# Editing a nanobody against a bacterial tetratricopeptide repeat protein

The target is a bacterial tetratricopeptide repeat protein, or possibly one domain of it: MYFPFVKAACLLFVLTLSHTPVLLGNGEVRRLLRAEVQLKNAKVYLRTGQPEKGLMLLNRSLAANPDSPESWYTRGLANFKLERHEEACQDWKKACQMEVNWCLGEEYSKAGKFCLSNETGSLE

The starting binder is a nanobody: EVKLVESGGGLVQPGGSLRLSCAASGSISNFLHMGWYRQTPGKQRDLVADIKDDGTTKYGDSVKGRFTISRDNTKNTVYLQMNSLKPEDTAVYYCYGLTHSAVLYWGQGTQVTVSS

Predicted starting complex, target first:
């Protein structure tokens, strides 16, 4: 049990506890579970100083589930650790646009001001 | 310059109703999200309600069924109908607007006090 089944089960609980849990097909469930596992493992890579491996998993996670603000935000962190600031800003902006709570994250609040400054560009 | 101007706050008895309004002034007219946060002194701010430009809404758990958010996209105005008000709804209510470019604007806040 190398991958955290608890997070995959939490994703299933969220999907199954919403309004129509039986509407998810097996292929869609596997896709969402894969995306959640990839996100979890990417967070571990970021915490252990392996942001390139984290970024690879987040690219796969987002390909499997683009409707995850947390995955976008986490890819922003990965890109930031890799000093890819423009990519980080775009990822954080996507998460913020999906749900306003992600505009208020501590890392985004610091770098979000930088991201907005860089986007205006003229006074940098 | 974009400014958000709140109105409709005040003092109301428990069980009463208030309607908050928040209008954007200036040349911007296309917020992706508009909504309300509230803050009680010494506590973290809470999401009250959010509405996207497509009409999708989200409510904080403590206000579901009592508060209704709506918006008029042609006026860049968001409304919050607050019914069945309780003393725990007492807070400063902050309007916000998020642009499609992820620029977040805040209003100055309006006090709502629910007290007998």
């Amino acid at each position: 049990m190398y991958f955290p089944f608890v997070k995959a089960a939490c994703l299933l609980f969220v999907l199954t506890l919403s309004h129509t849990p039986v509407l998810l097909g097996n292929g869609e469930v596997r896709r969402l579970l894969r995306a959640e596992v990839q996100l979890k493992n990417a967070k571990v890579y970021l915490r252990t100083g392996q942001p390139e491996k984290g970024l690879m998993l987040l690219n796969r996670s987002l390909a499997a589930n683009p409707d995850s603000p947390e995955s976008w935000y986490t890819r922003g962190l990965a890109n930031f650790k890799l000093e890819r600031h423009e990519e980080a800003c775009q990822d954080w902006k996507k998460a913020c646009q999906m749900e306003v709570n992600w505009c208020l994250g501590e890392e985004y609040s610091k770098a979000g001001k930088f991201c907005l400054s860089n986007e205006t560009g003229s006074l940098e | 310059e974009v400014k958000l101007v709140e109105s409709g706050g005040g003092l109301v008895q428990p069980g009463g109703s208030l309607r908050l309004s928040c209008a954007a002034s200036g040349s911007i007219s296309n917020f992706l999200h508009m909504g309300w946060y509230r803050q009680t002194p010494g506590k973290q701010r809470d999401l009250v309600a959010d509405i996207k430009d497509d009409g999708t809404t989200k409510y904080g758990d403590s206000v579901k069924g009592r508060f209704t958010i709506s918006r008029d996209n042609t006026k860049n105005t968001v409304y919050l109908q607050m019914n069945s008000l309780k003393p725990e709804d007492t807070a400063v209510y902050y309007c916000y607007g998020l642009t499609h470019s992820a620029v977040l604007y805040w209003g100055q806040g309006t006090q709502v006090t629910v007290s007998s």

The site is a helical stretch with adjoining loops. The binder's CDR1 initially meets target Gln97 and Val100, its CDR3 lies along target Lys93 to Cys103, and its framework touches target Leu104.

Every structure and binding outcome here is a prediction, with no experimental measurement behind it. Each candidate is compared with the template, the best design so far. Residues belong to the binder unless marked as the target's, and numbering is sequential, following no antibody scheme.

## Serine 101 to alanine, alanine 102 to tryptophan

Is the effect of these edits on predicted affinity positive, negative, or null?

Strongly positive, and this candidate becomes the template. In CDR3, Ala102 touched only target Lys93. Trp102 covers target Lys93, Cys96, Gln97 and Leu116, and forms a backbone hydrogen bond with target Ser117. The pose shifts, and Tyr37 gains a hydrogen bond to target Gly105. Position 101 gives up only glancing contacts. The broad indole ring plausibly drives the gain, though neither edit is tested alone.

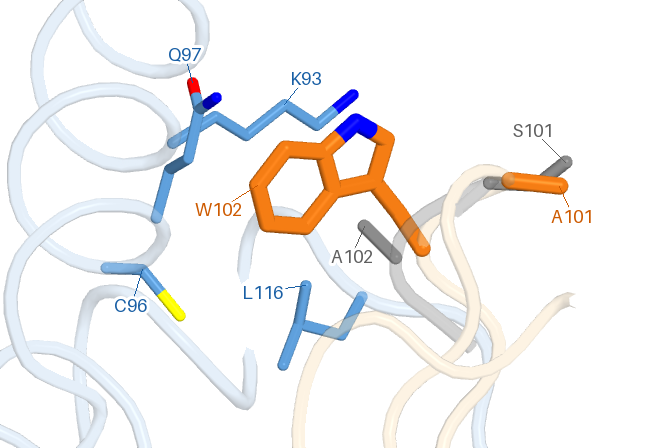
Serine 101 to alanine and alanine 102 to tryptophan near target Lys93, Cys96, Gln97 and Leu116, with old side chains gray, new ones orange and target residues blue. Throughout, dashed lines are the polar contacts of just the one model drawn; a bond that most other predictions lack is treated as absent in the text.

## Lysine 52 to isoleucine, leucine 104 to valine

Is this pair worth making?

Not for binding: little change is expected, so the template stays. In CDR2, Ile52 cannot replace the lysine's hydrogen bond to the backbone of target Gln97. In CDR3, Val104 keeps the contact with target Leu104 and the backbone bonds to target Ser117 and Glu119, and adds target Asn118. A compact hydrophobic residue seems acceptable here, though the edits could offset each other.

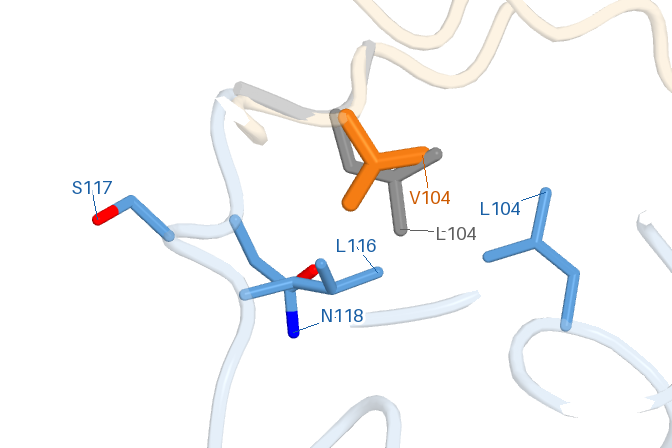
Leucine 104 to valine near target Leu104, Leu116, Ser117 and Asn118.

## Tryptophan 102 to alanine, leucine 104 to methionine

Does this candidate bind more tightly than the template?

No, it is predicted to bind far less tightly. Trp102 and Leu104 both supplied packing and backbone bonds, and the candidate has no reliable pose. Losing the ring while adding a flexible neighbor may leave CDR3 poorly anchored.

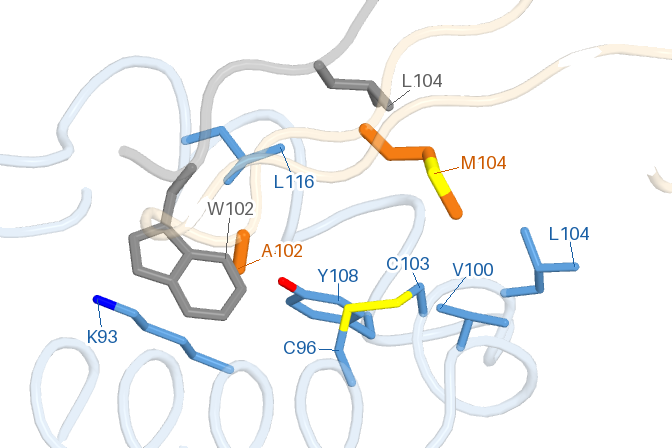
Tryptophan 102 to alanine and leucine 104 to methionine near target Lys93, Cys96, Leu104 and Leu116.

## Tyrosine 96 to isoleucine, tryptophan 102 to tyrosine

True or false: these edits cost the binder some of its binding.

True, binding is predicted to fall. At the base of CDR3, Tyr96 touched target Val100 and Leu104, but Ile96 reaches only the leucine. Tyr102 hydrogen-bonds to the backbone of target Lys93 yet loses target Cys96 and Gln97. The reduced coverage apparently outweighs a new salt bridge from Arg45 to target Glu106.

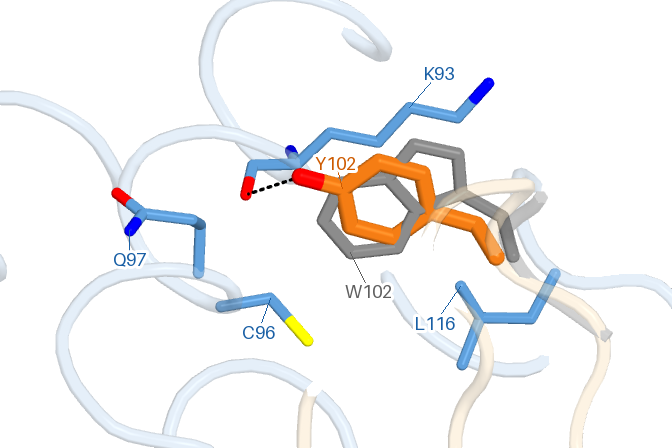
Tryptophan 102 to tyrosine near target Lys93, Cys96, Gln97 and Leu116.

## Aspartate 50 to asparagine, lysine 58 to histidine

Does this candidate outperform the template at binding?

No, it is predicted to underperform badly. In CDR2, Asp50 rested against target Val100, which Asn50 only grazes. Position 58 brushes target Glu99 either way, while His33 loses its bond to target Gln97. Removing two charges may disturb this edge, but the contacts do not fully explain so large a drop.

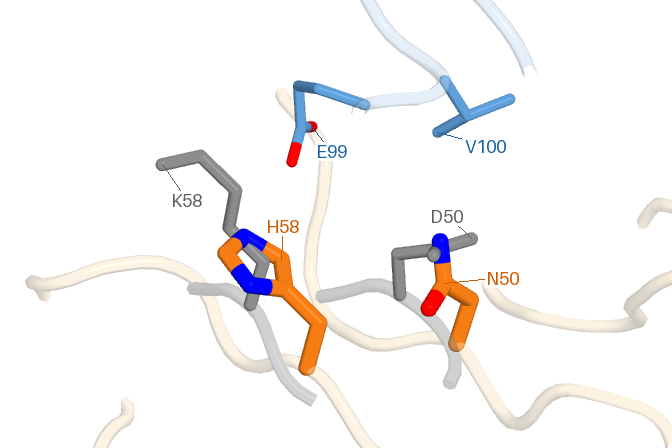
Aspartate 50 to asparagine and lysine 58 to histidine near target Glu99 and Val100.

## Tyrosine 96 to phenylalanine, leucine 98 to arginine

If we swap in these residues, does the binder hold on any differently?

Yes, its predicted hold is far weaker, and its placement is uncertain. In CDR3, Leu98 lay against target Leu116. A long, charged arginine probably suits that hydrophobic spot poorly, whereas Phe96 removes only a hydroxyl.

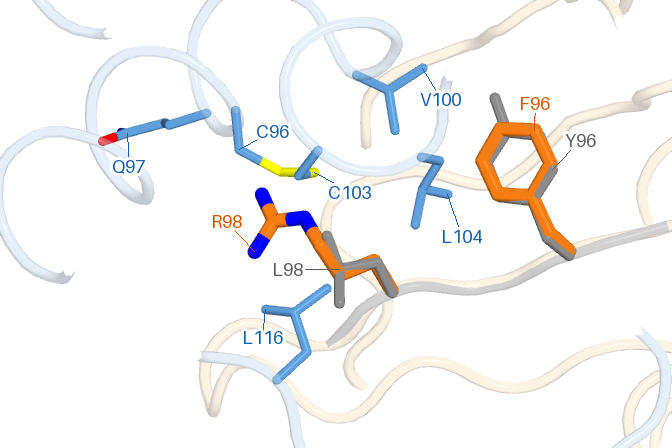
Tyrosine 96 to phenylalanine and leucine 98 to arginine, overlaid on the template's pose near target Val100, Leu104 and Leu116.

## Tryptophan 102 to alanine, valine 103 to lysine

Do these edits raise predicted affinity, lower it, or leave it unchanged?

They lower it sharply. Ala102 keeps target Lys93 and Gln97 but loses target Cys96, Leu116 and the Ser117 backbone bond. Its CDR3 neighbor Val103 sat against target Glu119, which Lys103 scarcely reaches. Opposite charges alone do not guarantee a salt bridge.

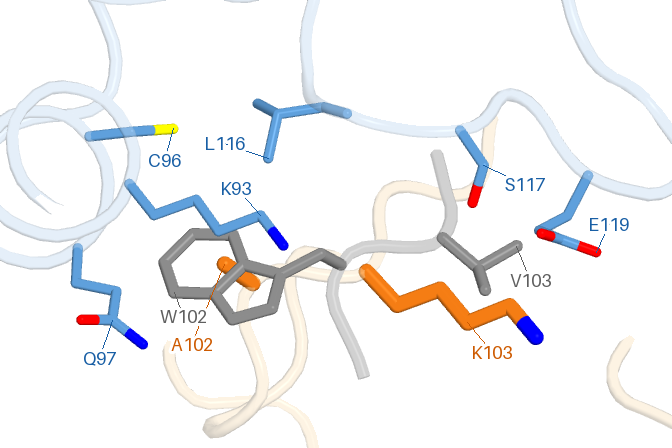
Tryptophan 102 to alanine and valine 103 to lysine near target Lys93, Cys96, Leu116 and Glu119.

## Histidine 33 to arginine, tryptophan 102 to alanine

Would these two edits be worthwhile?

Probably not; binding is predicted to fall steeply, and no dependable pose emerges. In CDR1, His33 bonded to the backbones of target Cys96 and Gln97 and touched target Val100. Arginine may be too long for that role, but the missing tryptophan could explain the loss by itself.

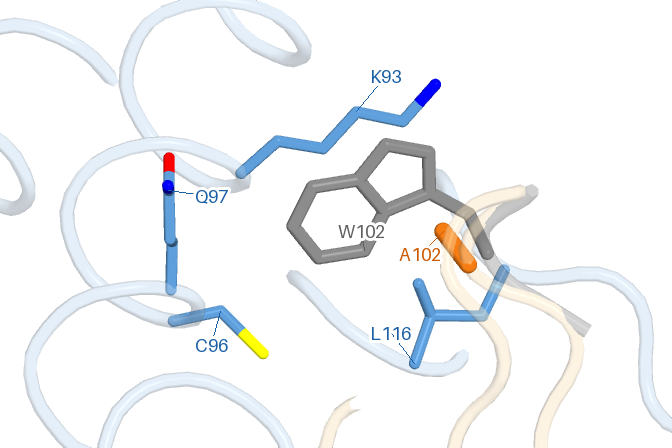
Tryptophan 102 to alanine, overlaid on the template's pose near target Lys93, Cys96, Gln97 and Leu116.

## Aspartate 50 to phenylalanine, leucine 98 to methionine

Is binding tighter with these edits than without?

No, it is predicted to be much weaker. Asp50 met target Val100 and Leu98 met target Leu116, but the candidate cannot be placed with confidence. Both replacements are hydrophobic, so shape may be the problem: phenylalanine adds bulk, and methionine lacks leucine's branch.

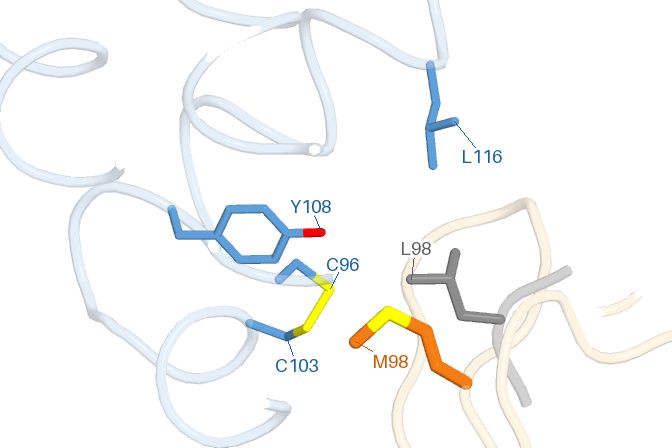
Leucine 98 to methionine near target Cys96, Cys103, Tyr108 and Leu116.

## Tyrosine 96 to arginine, leucine 98 to tyrosine

True or false: this pair weakens binding.

True, a large loss is predicted, with no trustworthy pose. Arg96 brings a charge to where a ring covered target Val100 and Leu104, and Tyr98 may crowd the space beside target Leu116. Either could be responsible.

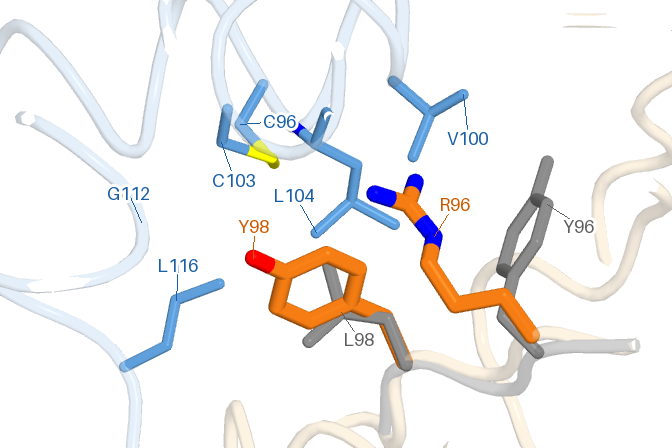
Tyrosine 96 to arginine and leucine 98 to tyrosine, overlaid on the template's pose near target Val100, Leu104 and Leu116.

## Leucine 32 to isoleucine, leucine 104 to tyrosine

Does this candidate beat the template at binding?

No, it is predicted to fall far short, and its pose is unresolved. In CDR1, Leu32 touched target Gln97, and isoleucine changes only its branching. Tyr104 is the larger change, and its ring may not fit where the loop pairs with target Ser117 and Glu119.

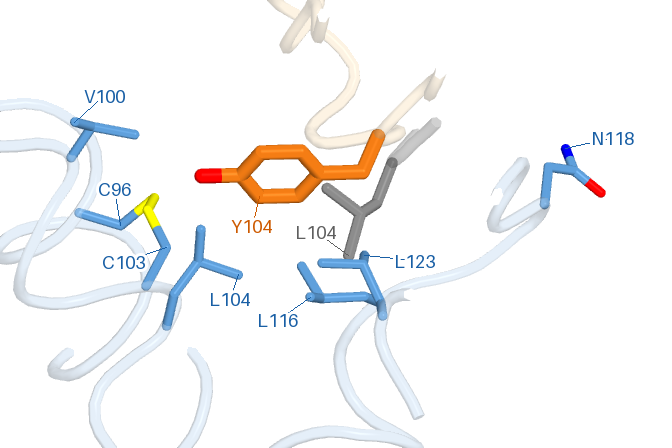
Leucine 104 to tyrosine near target Val100, Leu104, Leu116 and Asn118.

## Leucine 98 to proline, leucine 104 to phenylalanine

With these replacements, does the binder's grip change?

Yes, it is predicted to loosen. The pose shifts, and both residues now touch target Val100, Cys103 and Tyr108. Position 98 leaves target Leu116, while position 104 loses its backbone bonds to target Ser117 and Glu119. Tyr37 also loses target Leu104 and Gly105. The new packing apparently cannot repay those losses.

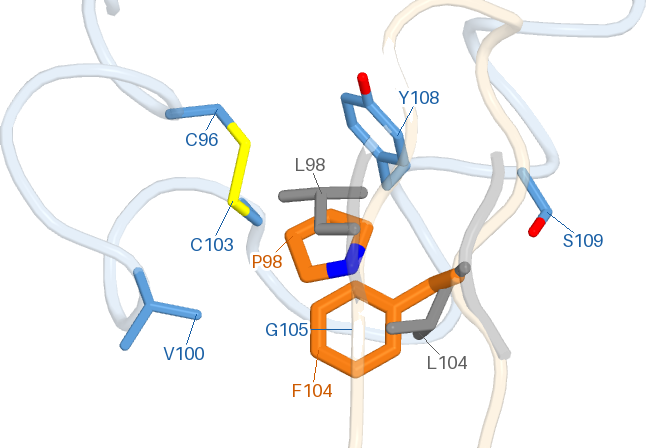
Leucine 98 to proline and leucine 104 to phenylalanine near target Val100, Cys103 and Tyr108, with the old binder overlaid on the new pose.

## Lysine 58 to asparagine, tryptophan 102 to valine

Is the predicted effect on affinity positive, negative, or null?

Strongly negative. Asn58 drops only a faint contact with target Glu99. Val102 still touches target Lys93, Cys96 and Gln97 but loses target Leu116 and the Ser117 backbone bond. Position 102 seems to need reach as well as hydrophobicity.

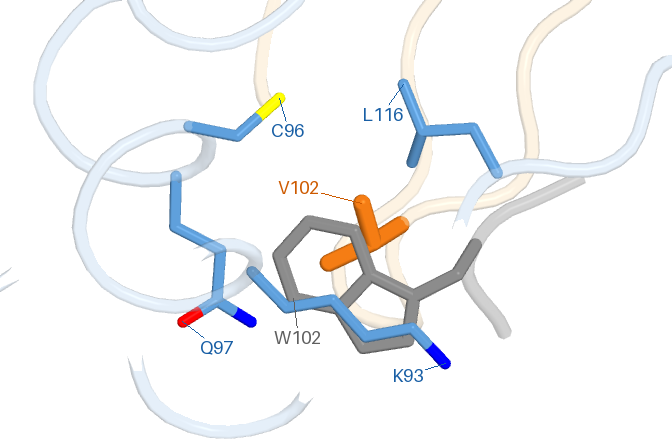
Tryptophan 102 to valine near target Lys93, Cys96, Gln97 and Leu116.

## Tryptophan 102 to proline, valine 103 to glutamate

Is this combination worth adopting?

Probably not; a large drop in binding is expected. The pose shifts, and Pro102 keeps the helix contacts but loses target Leu116 and Ser117. Proline has no backbone NH to donate. Glu103 loses contact with target Glu119, perhaps through charge repulsion.

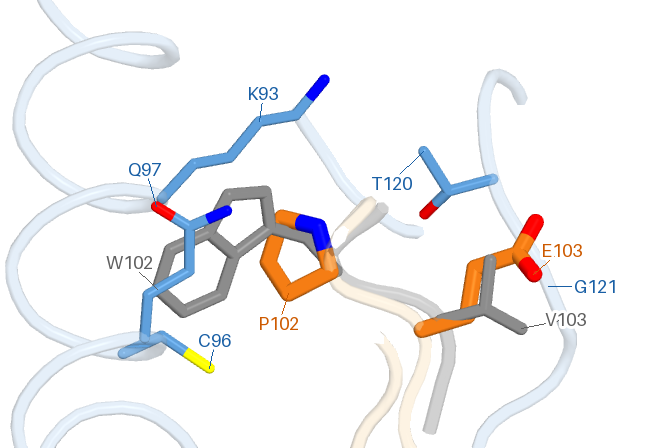
Tryptophan 102 to proline and valine 103 to glutamate near target Lys93, Cys96, Gln97 and Thr120, with the old binder overlaid on the new pose.

## Alanine 101 to asparagine, tryptophan 102 to alanine

Does this candidate bind the target more tightly?

No, far less tightly, according to the prediction. Ala101 had no lasting contact, and Asn101 merely skims target Lys93 and Gln97. Ala102 retains only target Lys93, so the polar neighbor seems no substitute for the ring.

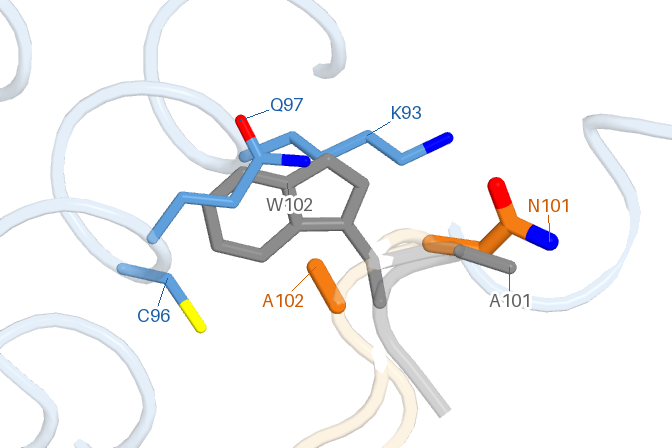
Alanine 101 to asparagine and tryptophan 102 to alanine near target Lys93, Cys96 and Gln97, with the old binder overlaid on the new pose.

## Leucine 98 to tryptophan, tryptophan 102 to tyrosine

True or false: some binding is lost with these edits.

True, and the predicted loss is large, with no convincing pose. Both original residues touched target Leu116. An earlier candidate with Tyr102 still docked, which suggests that Trp98 is too bulky here.

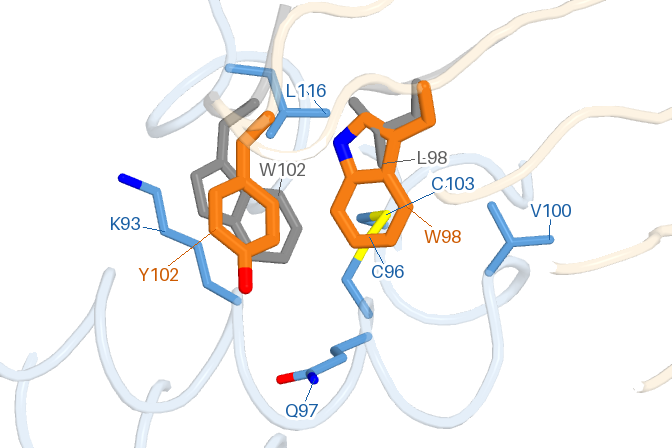
Leucine 98 to tryptophan and tryptophan 102 to tyrosine, overlaid on the template's pose near target Lys93, Cys96 and Leu116.

## Tryptophan 102 to glutamine, tyrosine 105 to asparagine

Does this candidate outdo the template?

No, its predicted binding is far poorer and its position unclear. Two CDR3 rings become small polar amides. That probably removes both Trp102's broad packing and Tyr105's contact with target Glu119.

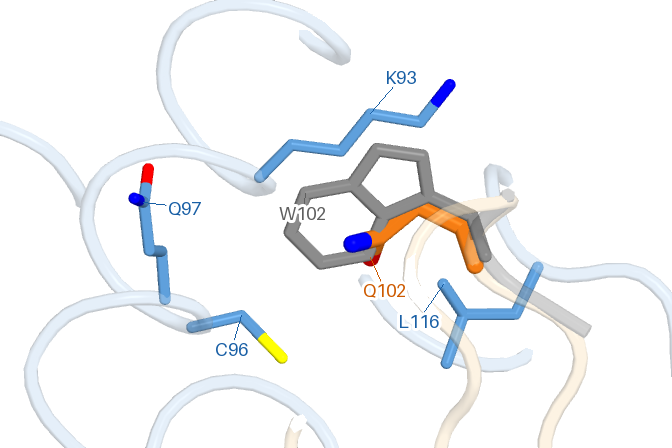
Tryptophan 102 to glutamine, overlaid on the template's pose near target Lys93, Cys96, Gln97 and Leu116.

## Tyrosine 96 to phenylalanine, valine 103 to histidine

After this swap, does the binder hold on any differently?

Yes, it is predicted to hold on better, and this candidate becomes the template. Phe96 covers target Val100 and Leu104 as tyrosine did. Val103 only touched target Glu119, whereas His103 also hydrogen-bonds to it and reaches target Ser117. Framework Trp106 gains target Thr120. Histidine's polar ring is a plausible source of the gain, though Phe96 may contribute.

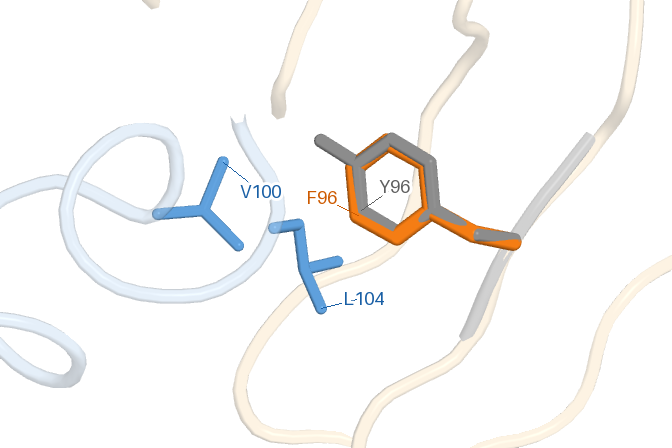
Tyrosine 96 to phenylalanine near target Val100 and Leu104.

## Alanine 101 to serine, leucine 104 to methionine

Do these edits help predicted affinity, hurt it, or neither?

They hurt it greatly. Position 101 makes no stable contact either way. Leu104 touched target Leu104 and Asn118 and paired with the backbones of target Ser117 and Glu119. In a shifted pose, Met104 loses all of this and only grazes target Val100 and Gly121. Its longer chain may unseat the loop.

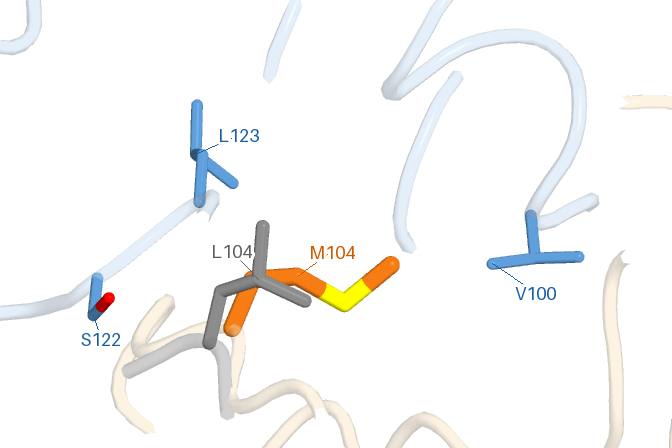
Leucine 104 to methionine near target Val100, Ser122 and Leu123, with the old binder overlaid on the new pose.

## The resulting design and the target's preferences

The best design carries serine 101 to alanine, alanine 102 to tryptophan, tyrosine 96 to phenylalanine and valine 103 to histidine. It is predicted to bind far better than the start, with a confidently modelled interface: EVKLVESGGGLVQPGGSLRLSCAASGSISNFLHMGWYRQTPGKQRDLVADIKDDGTTKYGDSVKGRFTISRDNTKNTVYLQMNSLKPEDTAVYYCFGLTHAWHLYWGQGTQVTVSS

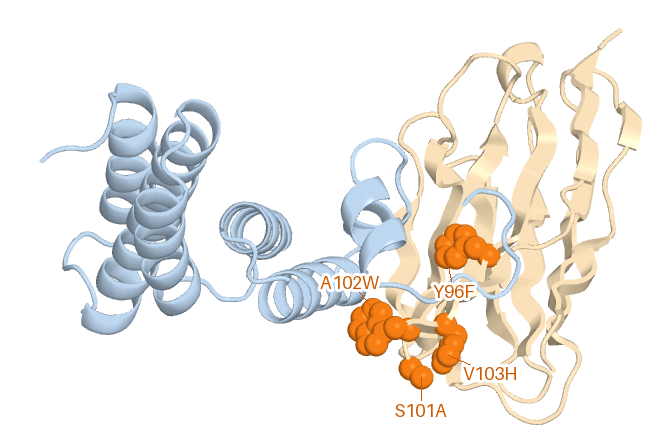
The final complex, with the target pale blue, the binder pale orange and the changed side chains as orange spheres.

The predictions favor a CDR3 that bridges the target's helix and its Leu116 to Glu119 loop. They prefer tryptophan at 102 for its reach, histidine at 103 to bond with target Glu119, and a compact branched residue, leucine or valine, at 104. They also favor an aromatic ring at 96 over target Val100 and Leu104, and leucine at 98 against target Leu116. Around this core, His33, Tyr37, Arg45 and Trp106 hydrogen-bond to the target's backbone, and Asp50 is best left against target Val100.

Because every edit came paired, individual preferences remain inferences. With that caution, the predictions argue against shrinking Trp102, replacing Leu98, putting lysine or glutamate at 103, or placing a longer or aromatic side chain at 104.